# Side-chain replacements in a minibinder against elongation factor Ts

The target was elongation factor Ts from Methylacidiphilum infernorum.

Target sequence: MANSLSVHLVKELREKTGAAIMDCKKALEVSKGDIDEAEKWLRQQGIAKAKKKSERLTPEGVIASYIHAGDKIGVLVEVNCETDFVARTPTFKELAKEVAIQIAAASPRFLSKEDIPKEVLDEERQKIIESLKGQNKEDLDKVVQEKLEKFIVDSCLLEQPFVKDQSITVRDLICQRIAQIGENIVVRRFVRFQLGEEIEN

Starting binder: HITIEDYFLEVLISGEEEIVQEGIDVAIRVLENAPEKPDAFDDMLAYLRRLRRQHERGEPLDDETIERLSNHISFLLEDYGPALEGTFQAVIQ

Folding the sequences together gives this model.
């Protein structure tokens, strides 16, 4: 019978994993009702599923705003999803607000490391090399690479440690929410204002 | 006896389109009769009615559509399930 899967097993697996109902159903079918085996299957499939969804168009979404206490830092961010229903849910709006808070707290310059112009990377590399003149030569290449990686992690929203859980990146958070929600989610753009900051050109 | 959550879980895991379509009809009736209607209900109703029209035209729901439906129902229940329980009980009576 189609209901040989128990509703209880699906609920239990969903509570343990946060996975979508249809994924929990598939995992339990493959694992013949064994919760532990179903969990293993879901972990293996989650990365592939999030990657597959990352190619979907995201015509819907929200603009989220955040003004930090003290009224000196303000953020607007566009976070997209696939459907207007998801865009209006508290779950999606909360994600968008978390991203806005991250931008306020960590001041990224770019969305991802792929968005950094080569000129900016080369300029930063030269600054690092210059700052290390007169230092121990044997490990200079390692130190330069380590400092350049720190610049990338600090400057790119998706590569930053998530301020509420520094064991994951913002990219990891978004991938987790793509798996939970079952729709592609994209941070499209953001602005951050800080009172009194210099304006270039 | 059956909660709104357990009902829709049974509907969604059934694998039978006629059971899914009965669930769509119940969901529409629950949302139409809810005492308070957040803006999200208008979007959900439009989506559910589109799927019902697809079925009326003889167009079966493919696996991707069922997956999306299940995700939308799951969010509806997480965010509004307790508020909809009484309406659901009245609808299925």
């Amino acid at each position: 019978m189609a209901n040989s899967l128990s509703v209880h097993l699906v609920k239990e697996l969903r509570e343990k994993t946060g996975a979508a109902i249809m994924d929990c159903k598939k995992a339990l079918e493959v694992s013949k009702g064994d919760i532990d085996e179903a969990e293993k299957w879901l972990r293996q499939q989650g990365i592939a599923k999030a990657k597959k969804k990352s190619e979907r168009l995201t015509p819907e979404g929200v603009i989220a705003s955040y003004i930090h206490a003290g009224d000196k830092i303000g953020v607007l961010v566009e976070v997209n999803c696939e459907t207007d229903f998801v865009a209006r849910t508290p779950t999606f709006k909360e994600l968008a607000k978390e991203v806005a808070i991250q931008i306020a707290a960590a001041s990224p310059r770019f969305l991802s490391k792929e968005d950094i112009p080569k000129e900016v990377l080369d300029e930063e590399r030269q600054k690092i090399i210059e700052s290390l003149k007169g230092q121990n030569k044997e490990d200079l290449d390692k130190v330069v690479q380590e400092k350049l990686e720190k610049f990338i992690v600090d400057s790119c929203l998706l590569e930053q440690p998530f301020v509420k859980d520094q064991s994951i990146t913002v990219r990891d958070l978004i991938c987790q929410r793509i798996a939970q929600i079952g729709e592609n989610i994209v941070v499209r753009r953001f602005v951050r204002f800080q009172l009194g900051e210099e304006i270039e050109n | 006896h059956i909660t709104i959550e357990d009902y829709f879980l049974e509907v969604l895991i059934s694998g039978e389109e006629e059971i899914v379509q009965e669930g769509i009809d119940v969901a529409i009736r629950v949302l139409e009769n809810a005492p308070e209607k957040p803006d999200a209900f208008d979007d959900m109703l439009a989506y559910l009615r589109r799927l019902r029209r697809q079925h009326e035209r003889g167009e079966p729901l493919d696996d991707e559509t069922i997956e999306r439906l299940s995700n939308h129902i799951s969010f509806l229940l997480e965010d509004y399930g307790p508020a909809l329980e009484g309406t659901f009980q009245a609808v299925i009576q």

All structures and binding outcomes described here were computed, and none was measured.

1. The starting binder, the first reference, received E10L in helix 1 and S70V in helix 4. It could not be placed reliably on the target, so neither old residue had assignable partners. The predicted change in binding was a decrease. The variant's placement was also uncertain, leaving no structural explanation, and the reference stood.

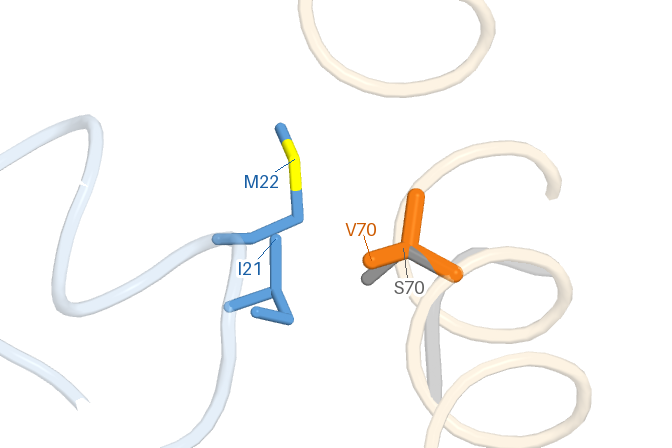
Binder replacement S70V near target I21 and M22, with the old side chain gray, the new one orange and target residues blue. The close-ups each come from a single predicted structure, whose polar contacts are dashed; only those that persist from model to model count as bonds in the text.

2. Next came D43S in helix 3 and F75L in helix 4, again with no dependable contacts for the old residues. The prediction was far better binding, and this variant became the reference. S43 hydrogen-bonded to target D84 and R88 and lay against F85, while L75 nestled among target F85, V86, T89, T91 and I181. Aspartate may have been repelled by target D84, and phenylalanine may have fitted the largely nonpolar patch poorly, but neither replacement was tested alone.

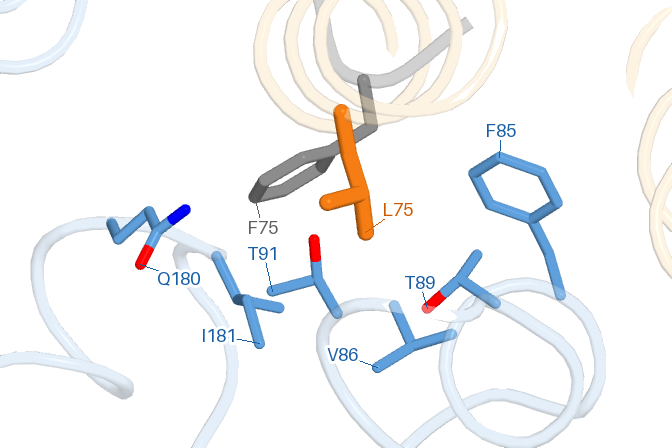
Binder F75L among target F85, V86, T89, T91 and I181.

3. E10A shortened a helix 1 residue resting on target V7, and D39E lengthened a helix 3 residue that met target R88 through packing and a backbone hydrogen bond. The variant was expected to grip about as tightly as the reference and was not kept. A10 touched target A2, and E39 only grazed R88, suggesting that neither original contact was essential.

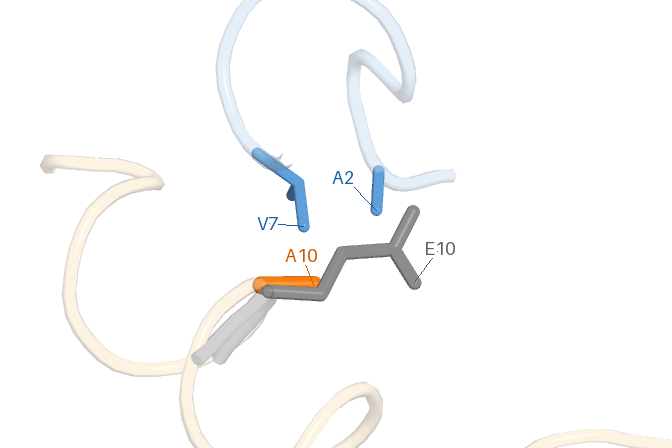
Binder E10A beside target A2 and V7.

4. H72W and D79V both fell in helix 4. H72 had leaned on target T83 and F85, while D79 had touched target P90 and hydrogen-bonded to the backbone and side chain of T91. With both in the sequence, predicted affinity was far lower, and the reference stayed. W72 retained only target F85, and V79 only P90. Valine's side chain cannot hydrogen-bond, a plausible cost, although the bulky tryptophan may also have contributed.

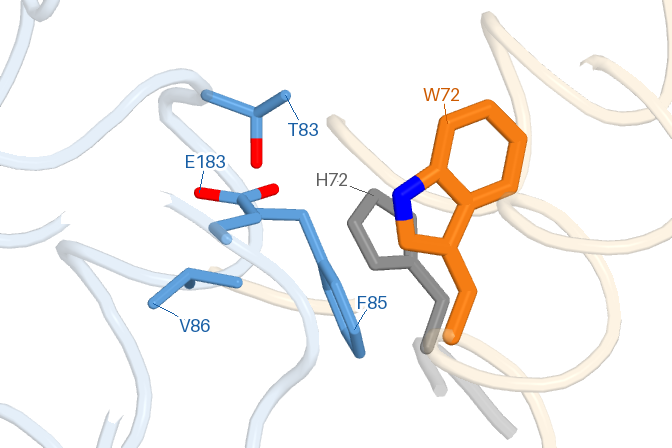
Binder H72W with target T83, F85, V86 and E183.

5. S43I was paired with S70M. S43 had hydrogen-bonded to target D84 and R88, and S70 had rested against target M22. Computed affinity turned out far lower, and the pair was dropped. M70 still met target M22, and I43 lay against target D84, F85 and R88, but the serine's hydrogen bonds were gone, as was binder D39's backbone bond to R88. A branched, nonpolar group probably disrupted this polar cluster, though methionine's share was not separated.

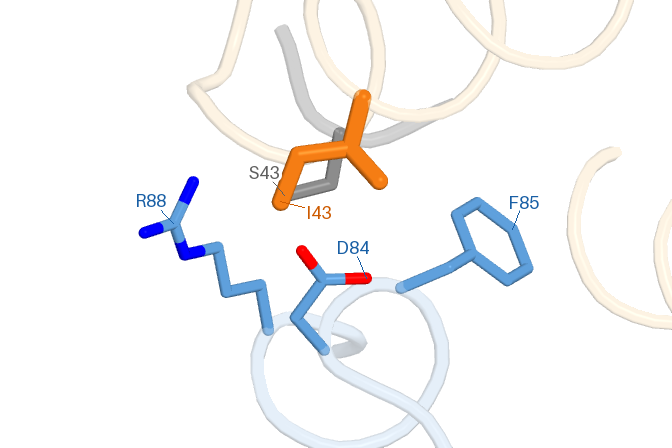
Binder S43I beside target D84, F85 and R88.

6. D39P altered the residue bonded to target R88, and Y80F removed a hydroxyl from a helix 4 ring lying on target P90. Applied to the reference, the pair was predicted to be binding-neutral and was not adopted. P39 preserved both the packing and the backbone bond, and F80 stayed on target P90. Apparently neither contact needed the polar group that was removed.

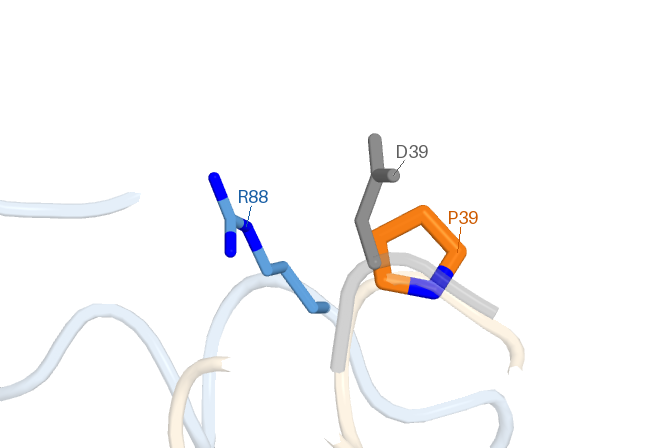
Binder D39P next to target R88.

7. E10A and Y80F were then combined, at positions that had touched target V7 and P90, respectively. The computed change in binding was essentially nil, leaving the reference in place. A10 merely brushed target N3 and V7, while F80 maintained the proline contact. Together with trials 3 and 6, this suggested that the glutamate and the tyrosine hydroxyl added little.

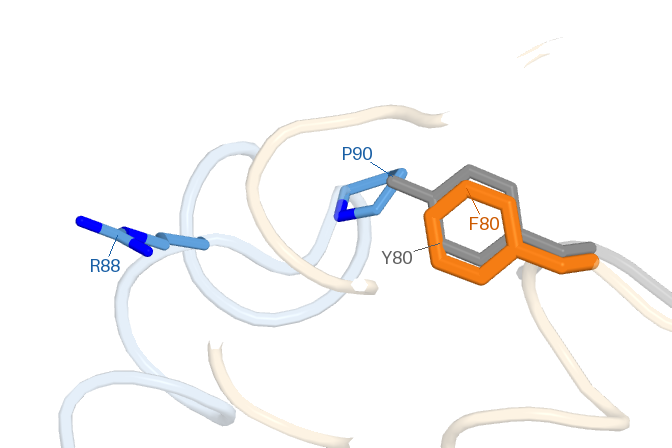
Binder Y80F near target R88 and P90.

8. D6E and L9I were conservative replacements in helix 1. D6 had formed a salt bridge with target K11, and L9 had sat among target V7, V10, K11 and I21. Binding was predicted to be better, and the variant became the reference. E6 kept the bridge and added packing against target V7 and K11, I9 kept leucine's partners, and binder E5 gained a bridge to target R14. Glutamate's longer reach, isoleucine's shape or both may have seated the helix more snugly.

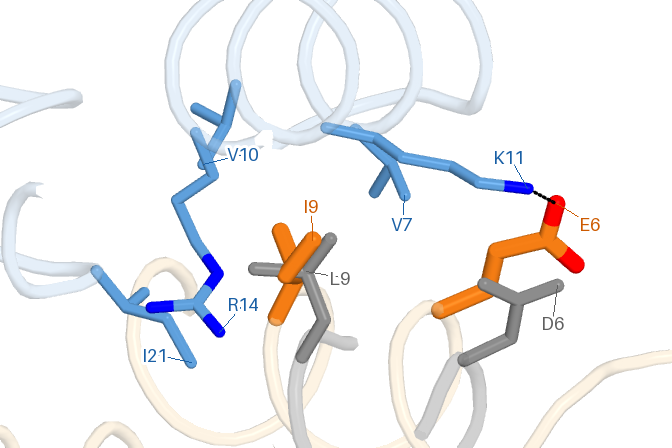
Binder L9I and D6E with target V7, V10, K11, R14 and I21.

9. D39E returned alongside S74L in helix 4. D39 had contacted target R88, while S74 had touched target A20 and hydrogen-bonded to the backbone of I21. The modelled grip was looser than that of the reference, which was retained. E39 made a salt bridge with target R88, and L74 reached target R14 and I21 but lacked the hydrogen bond. Since D39E had been tolerated in trial 3, losing the small polar serine seemed the likelier cause.

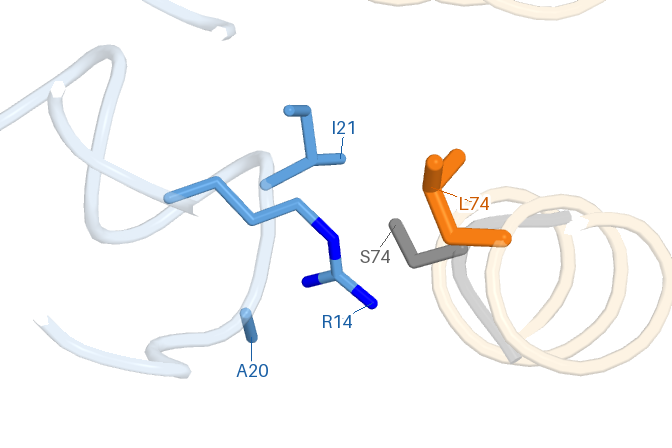
Binder S74L beside target R14, A20 and I21.

10. T3P changed a loop residue with no persistent target partner. I13F changed a helix 1 residue that had touched target S6, V7 and K25, with a backbone hydrogen bond to the last. With these in place, expected affinity was about unchanged, and neither was carried forward. P3 still had no regular partner, and F13 met target V10, I21, M22 and K25. Its new nonpolar contacts may have offset those it gave up.

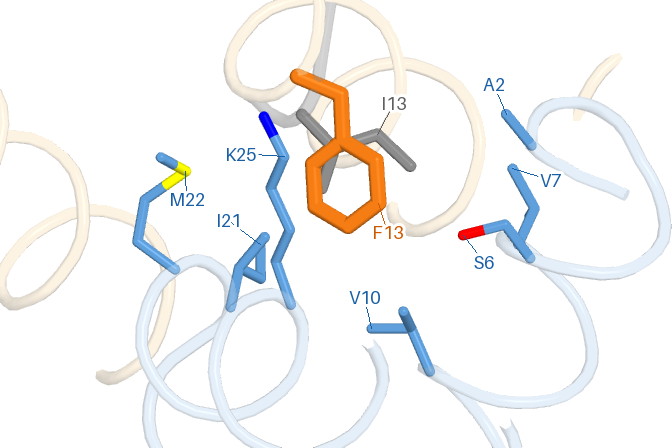
Binder I13F with target S6, V7, V10, I21, M22 and K25.

11. D39E was next paired with E78N in helix 4. D39 had lain against target R88, and E78 had only skimmed target R14 and T91. Predicted affinity came out slightly higher, making this the reference. E39 reproduced the aspartate's contacts, whereas N78 hydrogen-bonded to target R14 and the backbone of G18. An amide can both donate and accept hydrogen bonds, which could explain the small gain, although E78N was never tested alone.

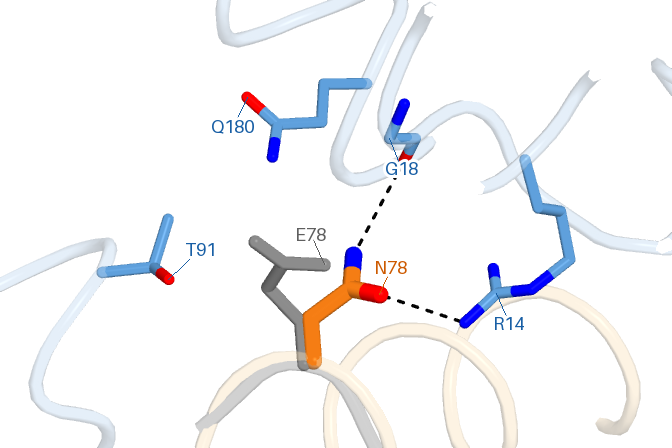
Binder E78N near target R14, G18, T91 and Q180.

12. R68E and H72R rearranged charge on helix 4. R68 had formed salt bridges with target E82 and E183 while close to the like-charged R56, and H72 had rested on target F85. On the reference background, the pair was computed to be roughly neutral and was set aside. E68 had no lasting target contact, and R72 stayed on F85. Relief of the repulsion may have balanced the lost bridges, as may a new bridge from binder E39 to target R88.

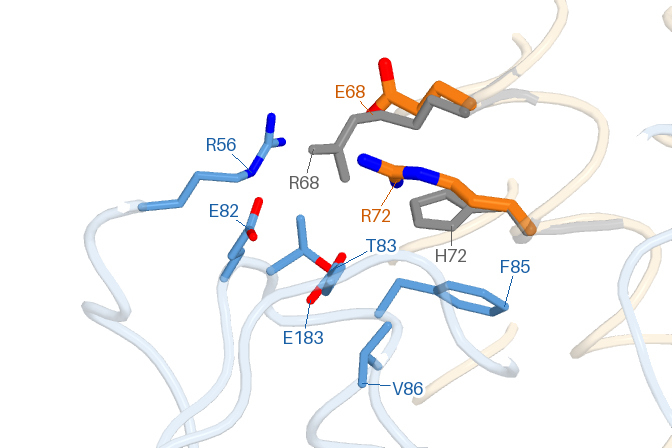
Binder H72R and R68E with target R56, E82, F85 and E183.

13. S70Y and N71D changed neighbors in helix 4. S70 had touched target M22 and hydrogen-bonded to its backbone, while N71 had made only glancing contact with target A20, D23, I181 and G182. The predicted change in binding was negligible, so the reference remained. Y70 lay on target M22 without the hydrogen bond. D71 touched target G182 and formed a salt bridge with K49 but sat near the acidic D23, so gains and costs perhaps cancelled.

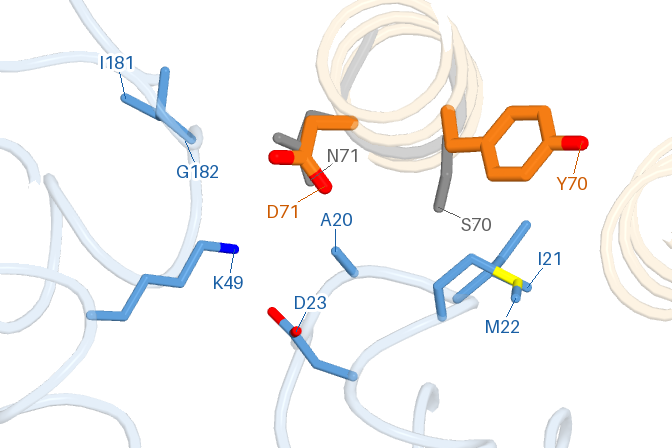
Binder N71D and S70Y near target M22, D23, K49 and G182.

14. I9Q and L12A both fell in helix 1, where I9 had contacted target V7, V10, K11 and I21, and L12 had touched target I21. The prediction was worse binding, and the reference held. Q9 lost target V7, A12 still reached I21, and binder E6 lost its packing and salt bridge with target K11. A polar amide and a shortened side chain probably covered this hydrophobic surface less well, though their separate effects were unresolved.

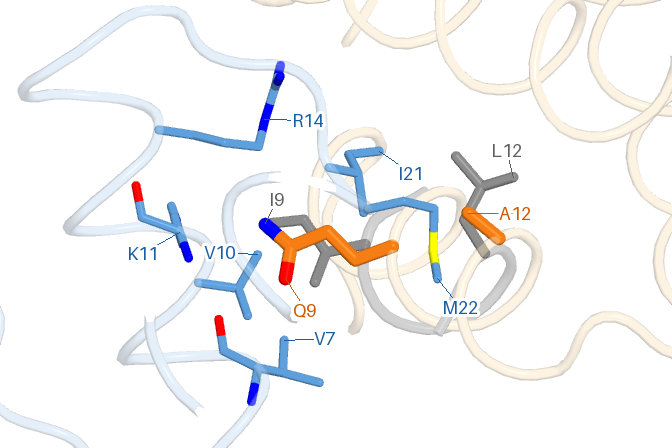
Binder I9Q and L12A with target V7, V10, K11 and I21.

The best design overall was the reference from trial 11, carrying D6E, L9I, D39E, D43S, F75L and E78N. It had a confidently modelled interface and was predicted to bind far better than the start.

Final binder: HITIEEYFIEVLISGEEEIVQEGIDVAIRVLENAPEKPEAFDSMLAYLRRLRRQHERGEPLDDETIERLSNHISLLLNDYGPALEGTFQAVIQ

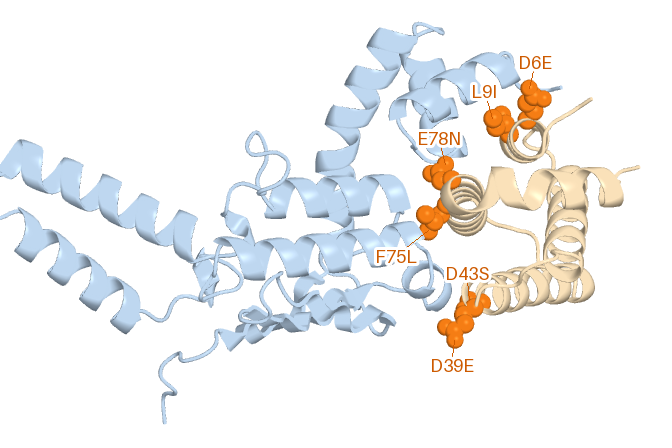
The whole final complex, with the target pale blue, the binder pale orange and side chains that differ from the start as orange spheres.

Above all, the predictions favored a small hydrogen-bonding residue at binder position 43, facing target D84 and R88, together with leucine at 75 against target F85, V86 and I181. Around that leucine they favored polar side chains able to bond to the target backbone: binder S74, D79 and, more tentatively, N78. On helix 1 they favored aliphatic residues at 9 and 12, covering target V7, V10 and I21, with glutamate at 6 reaching target K11. Because replacements came in pairs, each of these assignments remained an inference.

Binder positions 3, 13, 39, 68, 71 and 80 appeared tolerant of the residues tried, while 10, 70 and 72 gave mixed results. The predictions argued against nonpolar replacements at 43, 74 and 79, against making the hydrophobic face of helix 1 smaller and more polar, and possibly against tryptophan at 72.